The target is the putative pre-16S rRNA nuclease of Burkholderia mallei.

Target sequence (residues written without a prefix): MSAALSRDATLLAFDYGEKRIGVAVGNLLTRTARALVIVRNLNREHRFKAVGELIAEWKPDALVVGLPLHPDGAPHEMTQRAMRFGNQLNGRFNLPVSWVDERYSSVEARAGLRARGDAADRVDAEAARVILQQYLDGLPDHHEFN

Starting antibody Fv (heavy chain H:, light chain L:, each numbered sequentially): VH: QVQLQESGPGLVKPSETLSLTCTVSGFSLSDNGVHWVRQAPGKGLEWLGVIFARGNAFYNTPFTSRLTISVDTSKNQFSLKLSSVTAADTAVYYCARRENASIDHWGQGTLVTVSS VL: EIVLTQSPDFQSVTPKEKVTITCRASQSVILILHWYQQKPDQSPKLLIKHASDLVSGIPSRFSGSGSGTDFTLTINSLEAEDAATYYCQQGVRLPYTFGQGTKLEIK

The predicted pose of the binder on its target:
Amino acid sequence: MSAALSRDATLLAFDYGEKRIGVAVGNLLTRTARALVIVRNLNREHRFKAVGELIAEWKPDALVVGLPLHPDGAPHEMTQRAMRFGNQLNGRFNLPVSWVDERYSSVEARAGLRARGDAADRVDAEAARVILQQYLDGLPDHHEFN
Amino acid sequence: QVQLQESGPGLVKPSETLSLTCTVSGFSLSDNGVHWVRQAPGKGLEWLGVIFARGNAFYNTPFTSRLTISVDTSKNQFSLKLSSVTAADTAVYYCARRENASIDHWGQGTLVTVSS
Amino acid sequence: EIVLTQSPDFQSVTPKEKVTITCRASQSVILILHWYQQKPDQSPKLLIKHASDLVSGIPSRFSGSGSGTDFTLTINSLEAEDAATYYCQQGVRLPYTFGQGTKLEIK
């Protein structure tokens, strides 16, 4: 763990979309993410009320937000919206936000759902799981905390 | 106007605790964190940690055992305590505001010298 | 921890020339990379945020580019007042880290 998070810290991750926000939950001890829920992105008040309820329920120690990019890594309109969303999470809920490159997470989520026959409306929650799992997989192994 | 001002003793003896205060004005603590950054003479910038208004703090790895950052929101003040100091802790200490994943407003800094 | 390595450490430069400073990250910081200028005996000043977004009030001769692991700060037509030390900083995840700095001096 590279910051002062506990060994069993709980994380919530978000796949921000115009209509829906995918949410996943994970834990530093298990380093495993799971898809949790989809939040409808109707307006600012609705999305942050719903996210606030998830934060109150799960009491995460940190948050993770995916950044969608063009395939060449250039930003586009949704990149700026996702960054704004993550900055608002940081400011509204006083939790650190880490960022994950989303360029392949939606493709992986769709492939997984097609293989299982899952409904397409769960793609965003699975994309959030992939985002969080990517973050967890990128952390150094810390049986040793220094 | 956003303002941050560091204050504290300029000289600290080895093995003692370095204590600094950052007094802030002109921005909402609920929307921002305050960072602590130091710079040893002639050296680069070193991020120490960040704290939010509700008191949750996050530290750079080398400092997790010695560093405490705290906040008193009623006074718009942040505090830094670094225990067991050595000459290697001699530096200019800055407090600074976070905005949009960057550090956009810096205090003027205060030099702390660790010497017998 | 994400290590940021700047090049060069030091450069003696001539006014009106184009100057390029690079920052390489040990792992992707996506676009969450910021540039600071620090003049002698002053606090750092934010120049560019998110790789390429020029901060209001910073002269247009400064520009930034890059994504992922490789980033560049460019000063197009250097001015004498640009003699300073320049730092990159990643904000993609904690702990935040700075590059070691690049010092520019005027010939």

All structures and changes in binding described here were computed, and none was measured experimentally.

## Mutant 1: two CDR-H2 positions

H:N56R + H:F58Y increased predicted affinity over the start and became the working design. H:N56 had hydrogen-bonded to the backbone of target N94, whereas the longer arginine reached the backbone of P60 and lay against L95. H:Y58 kept the phenylalanine's packing on L5 and P96, added A4, and hydrogen-bonded to the D61 backbone. Tyrosine plausibly suits a site with nonpolar side chains beside exposed backbone, though this pair did not separate the edits.

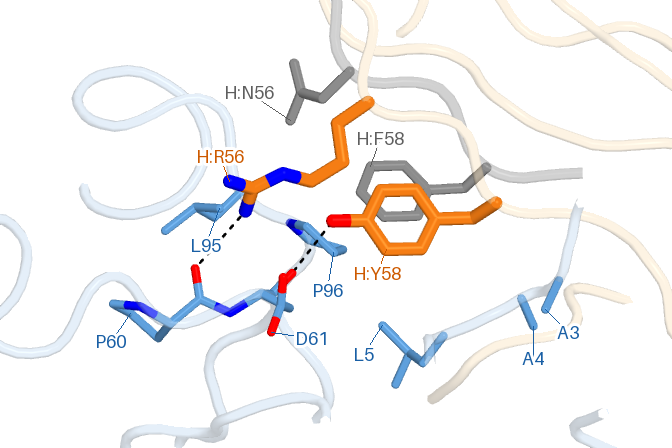
H:N56R and H:F58Y near target L5, P60, D61, L95 and P96, with old side chains gray, new ones orange and target residues blue. The close-ups each come from a single predicted structure, whose polar contacts are dashed; a bond that most other predictions lack is treated as absent in the text.

## Mutant 2: serine in CDR-L1

L:I30S was predicted to impair binding. The isoleucine had spread across target L67, L69 and the strand from W99 to D101, while serine only grazed L67, L69 and D101. A small polar side chain probably left this largely hydrophobic patch uncovered, and L:I30 stayed.

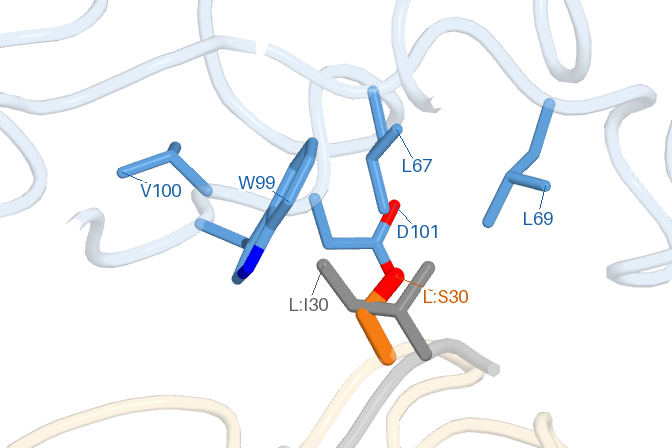
L:I30S beside target L67, L69, W99, V100 and D101.

## Mutant 3: methionine in CDR-H2

With H:A57M, predicted affinity decreased. Alanine had made no steady contact, and methionine packed against target S2 and A3, with a backbone hydrogen bond to A3. Elsewhere, however, the hydrogen bonds from H:R56 to P60 and from H:R98 to N90 disappeared. Engaging the target's N-terminus may have cost more than it returned, and the edit was dropped.

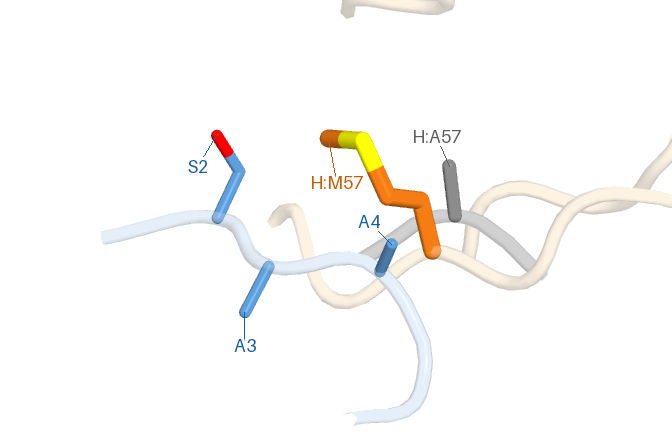
H:A57M with target S2, A3 and A4.

## Mutant 4: CDR-H1 and CDR-H2

H:N32H + H:F52Y was expected to be a stronger binder, and both edits were carried forward. H:Y52 stayed against target N94 and P96, gave up L95, and gained a hydrogen bond to the helix residue N90. H:N32 had only brushed N94, and the histidine made no steady contact. The new bond is a tempting explanation, but an indirect contribution from H:H32 is also possible.

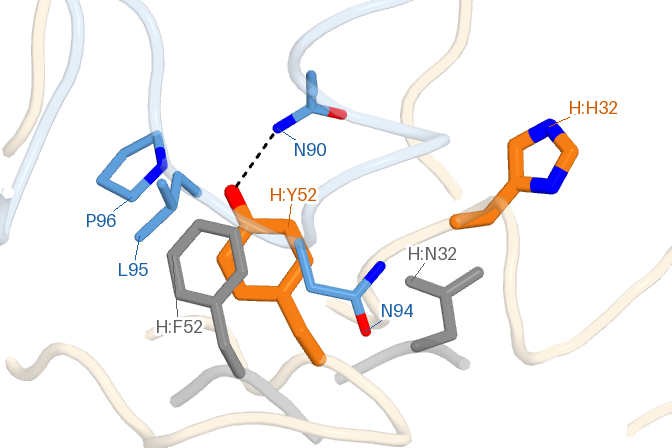
H:N32H and H:F52Y with target N90, N94, L95 and P96.

## Mutant 5: smaller heavy-chain side chains

Predicted affinity decreased sharply with H:L29V + H:Y52F, so the working design stood. Phenylalanine lost the bond to target N90 while packing on N94, L95 and P96. Neither side chain at H:29 in CDR-H1 steadily touched the target, but neighbouring H:S30 lost its backbone hydrogen bond to N94, and H:R56 lost a salt bridge with D61. Valine may have altered the loop's internal support, although this mutant alone could not assign the loss.

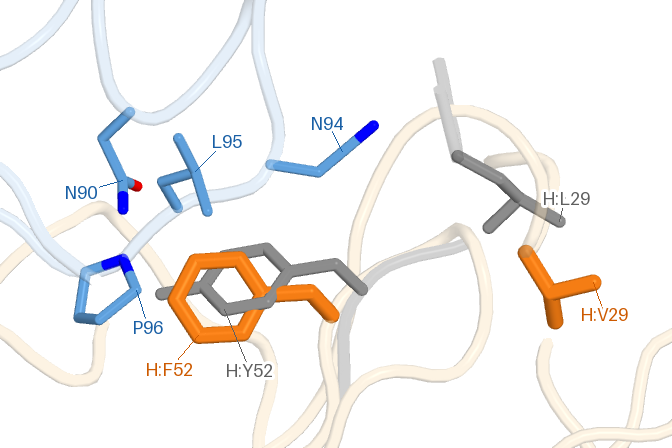
H:L29V and H:Y52F with target N90, N94, L95 and P96.

## Mutant 6: CDR-H2 and CDR-L3

H:R56F + L:V92L + L:R93L was expected to be a much weaker binder and was set aside. In the working design, H:R56 formed a salt bridge with target D61, L:V92 packed on W99 and paired with its backbone, and L:R93 rested on S98. The mutant could not be placed reliably on the target, so its contacts could not explain the result.

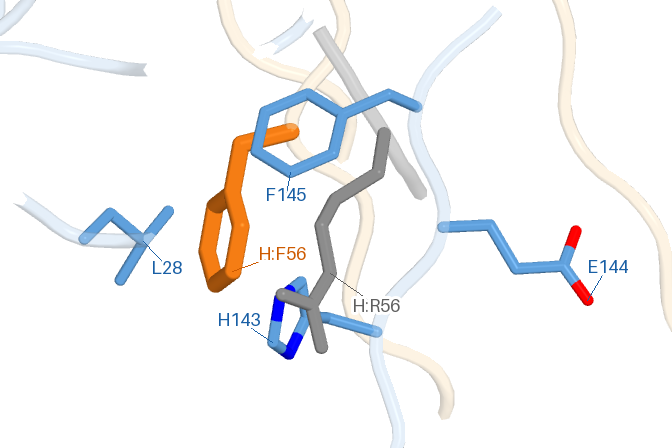
H:R56F with target L28, H143, E144 and F145, the old binder laid onto the new pose.

## Mutant 7: larger side chains on both chains

H:Y58W + L:V92F decreased predicted affinity and was not kept. Tryptophan lay against target D61, A62, P96 and F145, without the tyrosine's L5 contact or hydrogen bond to D61. L:F92 preserved the backbone pairing with W99 and also reached V100. The pose shifted, however: CDR-H1 gained backbone bonds to N94, while L:I30 lost W99 and V100. The added bulk may have displaced useful packing.

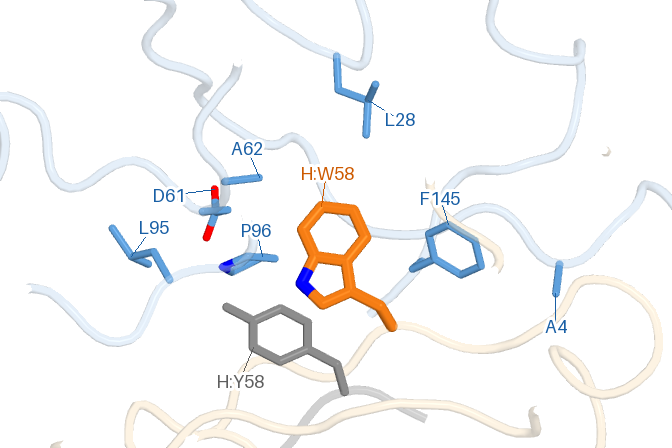
H:Y58W among target A4, D61, A62, P96 and F145.

## Mutant 8: CDR-H3 and CDR-L3

H:R98M + H:N100E + L:G91N was predicted to improve binding and became the working design. H:R98 had hydrogen-bonded to target N87 and N90, yet methionine made no steady contact. H:E100 only skimmed N87, as the asparagine had, and L:N91 added a marginal touch on V97 to the glycine's on W99. Elsewhere, H:Y58 picked up A4 and H:T61 picked up A3, while L:I32 lost L67. These contacts do not readily explain the gain.

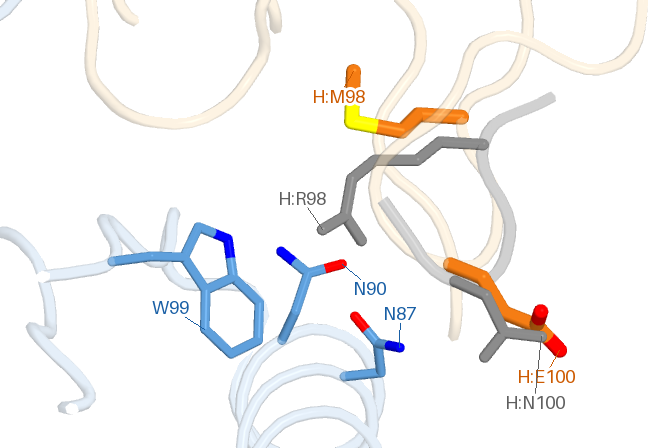
H:R98M and H:N100E with target N87, N90 and W99.

## Mutant 9: edits across three loops

H:A101N + L:L31M + L:V92I left predicted affinity about the same, and none was adopted. In CDR-H3, H:N101 turned alanine's faint contacts into a hydrogen bond to target N87 and packing on W99. In CDR-L1, L:M31 exchanged P75 for M83, while L:I92 held W99 as valine had. Losses elsewhere, including the H:R56 salt bridge and L:I30's contact with W99, may have offset the gains.

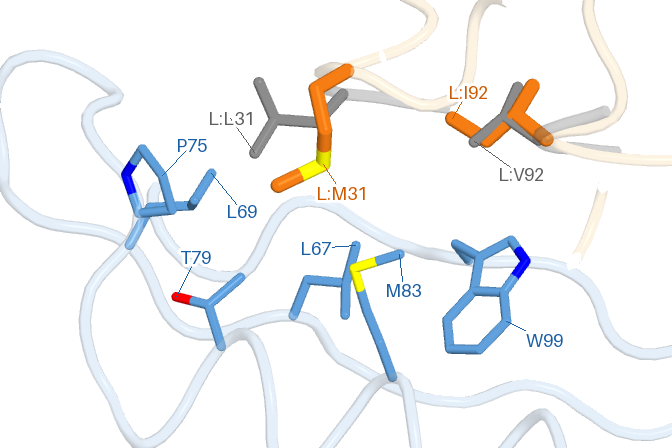
L:L31M and L:V92I with target P75, T79, M83 and W99.

## Mutant 10: aromatics at H:56 and L:92

H:R56Y + L:V92W was predicted to impair binding severely and was discarded. The arginine had engaged target P60 and D61, and the valine had sat against W99. No trustworthy pose emerged for their replacements. Large rings may fit poorly at one or both sites, but the pair could not show which.

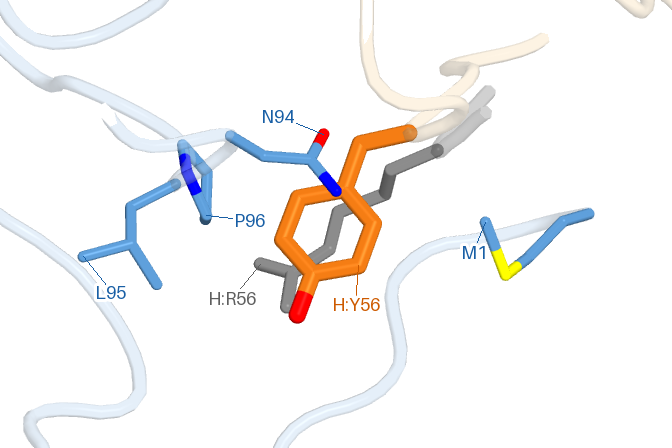
H:R56Y with target M1, N94, L95 and P96, the old binder superposed on the new pose.

## Mutant 11: histidine at H:52

H:Y52H alone caused a large decrease in predicted affinity, so tyrosine stayed. It had bonded to target N90 and covered N94 and P96, whereas the histidine mutant's placement was too uncertain to interpret. The smaller, more polar ring was probably a poor substitute against this loop.

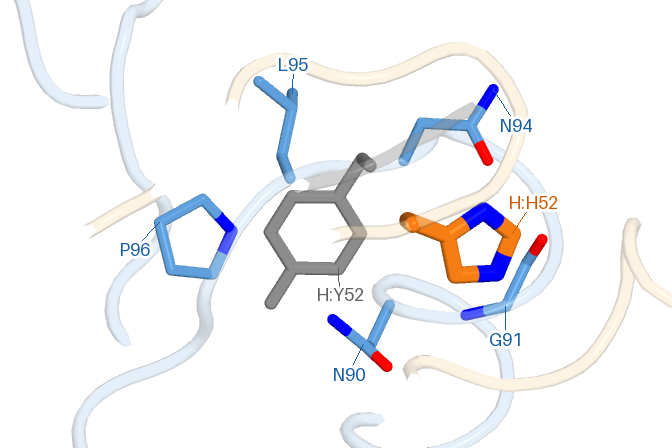
H:Y52H near target N90, G91, N94, L95 and P96.

## Mutant 12: asparagine at H:56

The reversion H:R56N made little difference to predicted affinity, and the working design kept arginine. Asparagine traded the P60 backbone bond and D61 salt bridge for a bond to the backbone of target N94, and L:I32 regained L67. The salt bridge therefore seemed dispensable. In hindsight this points toward H:F58Y in mutant 1, although the background had since changed.

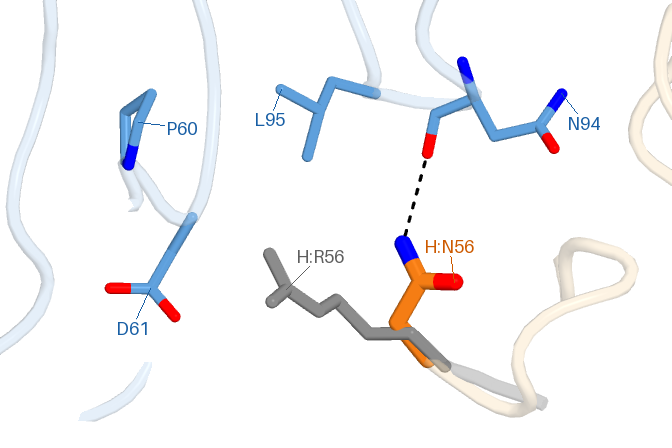
H:R56N with target P60, D61, N94 and L95.

## Mutant 13: phenylalanine at H:52

H:Y52F was expected to bind about as well as the working design and was not taken up. The bond to target N90 went, but the ring covered N94, L95 and P96, while H:A53 and H:R54 gained hydrogen bonds to N94 and G91, respectively. The six-membered ring apparently mattered more than its hydroxyl. That casts suspicion on H:L29V in mutant 5, again across different backgrounds.

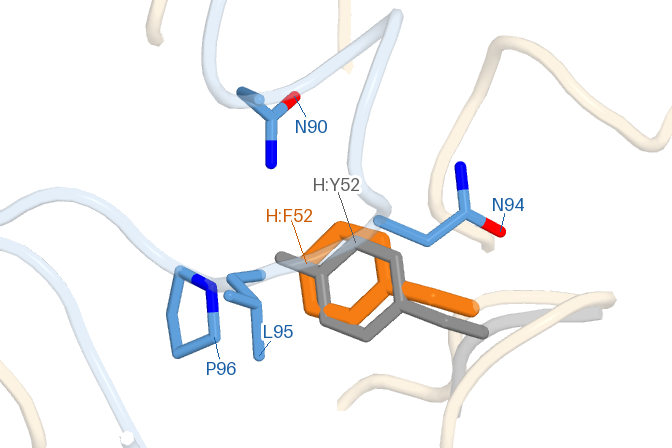
H:Y52F beside target N90, N94, L95 and P96.

## Mutant 14: glycine in CDR-H3

Predicted affinity increased slightly with H:A101G, which was kept. Alanine had lightly touched target N87 and W99, and glycine retained only the touch on N87. Neighbouring H:E100 gained a backbone hydrogen bond to N87, while H:Y58 lost A4. Removing the methyl group may have let the loop settle against the helix.

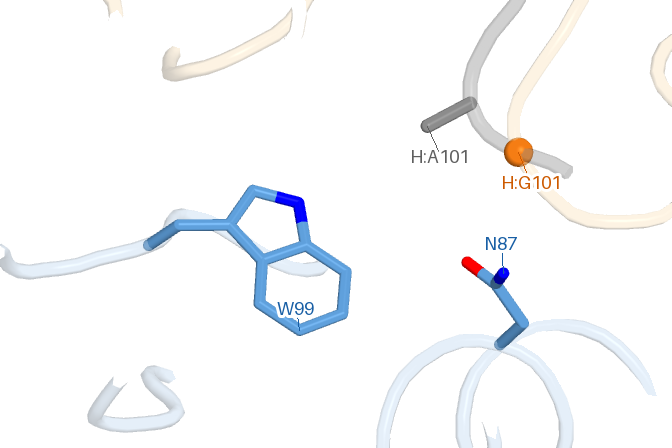
H:A101G with target N87 and W99.

## What the predictions favor

Mutant 14 was the best design overall and was expected to be a far stronger binder than the start. It carried H:N32H + H:F52Y + H:N56R + H:F58Y + H:R98M + H:N100E + H:A101G + L:G91N, and its interface was modelled with confidence.

Final sequence: VH: QVQLQESGPGLVKPSETLSLTCTVSGFSLSDHGVHWVRQAPGKGLEWLGVIYARGRAYYNTPFTSRLTISVDTSKNQFSLKLSSVTAADTAVYYCARMEEGSIDHWGQGTLVTVSS VL: EIVLTQSPDFQSVTPKEKVTITCRASQSVILILHWYQQKPDQSPKLLIKHASDLVSGIPSRFSGSGSGTDFTLTINSLEAEDAATYYCQQNVRLPYTFGQGTKLEIK

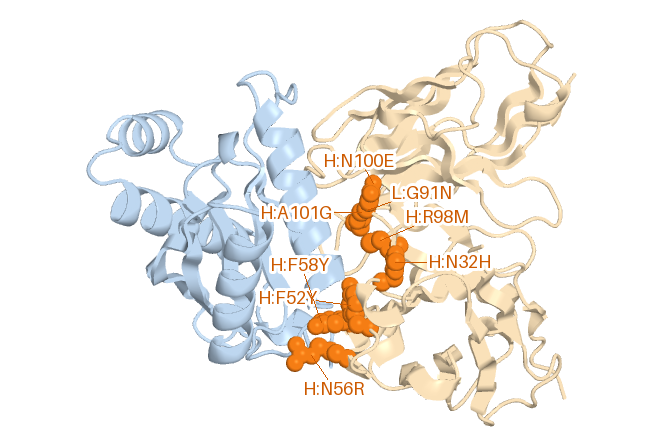
The whole final complex, with the target pale blue, the binder pale orange and side chains that differ from the start as orange spheres.

On the light chain, the predictions favor aliphatic cover for the target patch around L67 and W99. L:I30 has the clearest support, with L:I32 also lying on W99. At L:92, a compact β-branched residue, valine or apparently isoleucine, fits while pairing with the W99 backbone.

On the heavy chain, they favor tyrosine or phenylalanine at H:52 against N94 and P96, and tyrosine at H:58 between L5, P96 and the D61 backbone. H:56 accepts a hydrogen-bond donor, either arginine or asparagine, and glycine at H:101 offers a small advantage beside N87.

They argue against serine at L:30, histidine at H:52 and methionine at H:57. Shortening H:L29, placing aromatics at H:56, tryptophan at H:58, or leucine or aromatics at L:92 also looks risky, though these were tried only in combination. Added contacts did not reliably raise predicted affinity, and preserving the packing around W99 and the N94–P96 loop appears to be the better guide.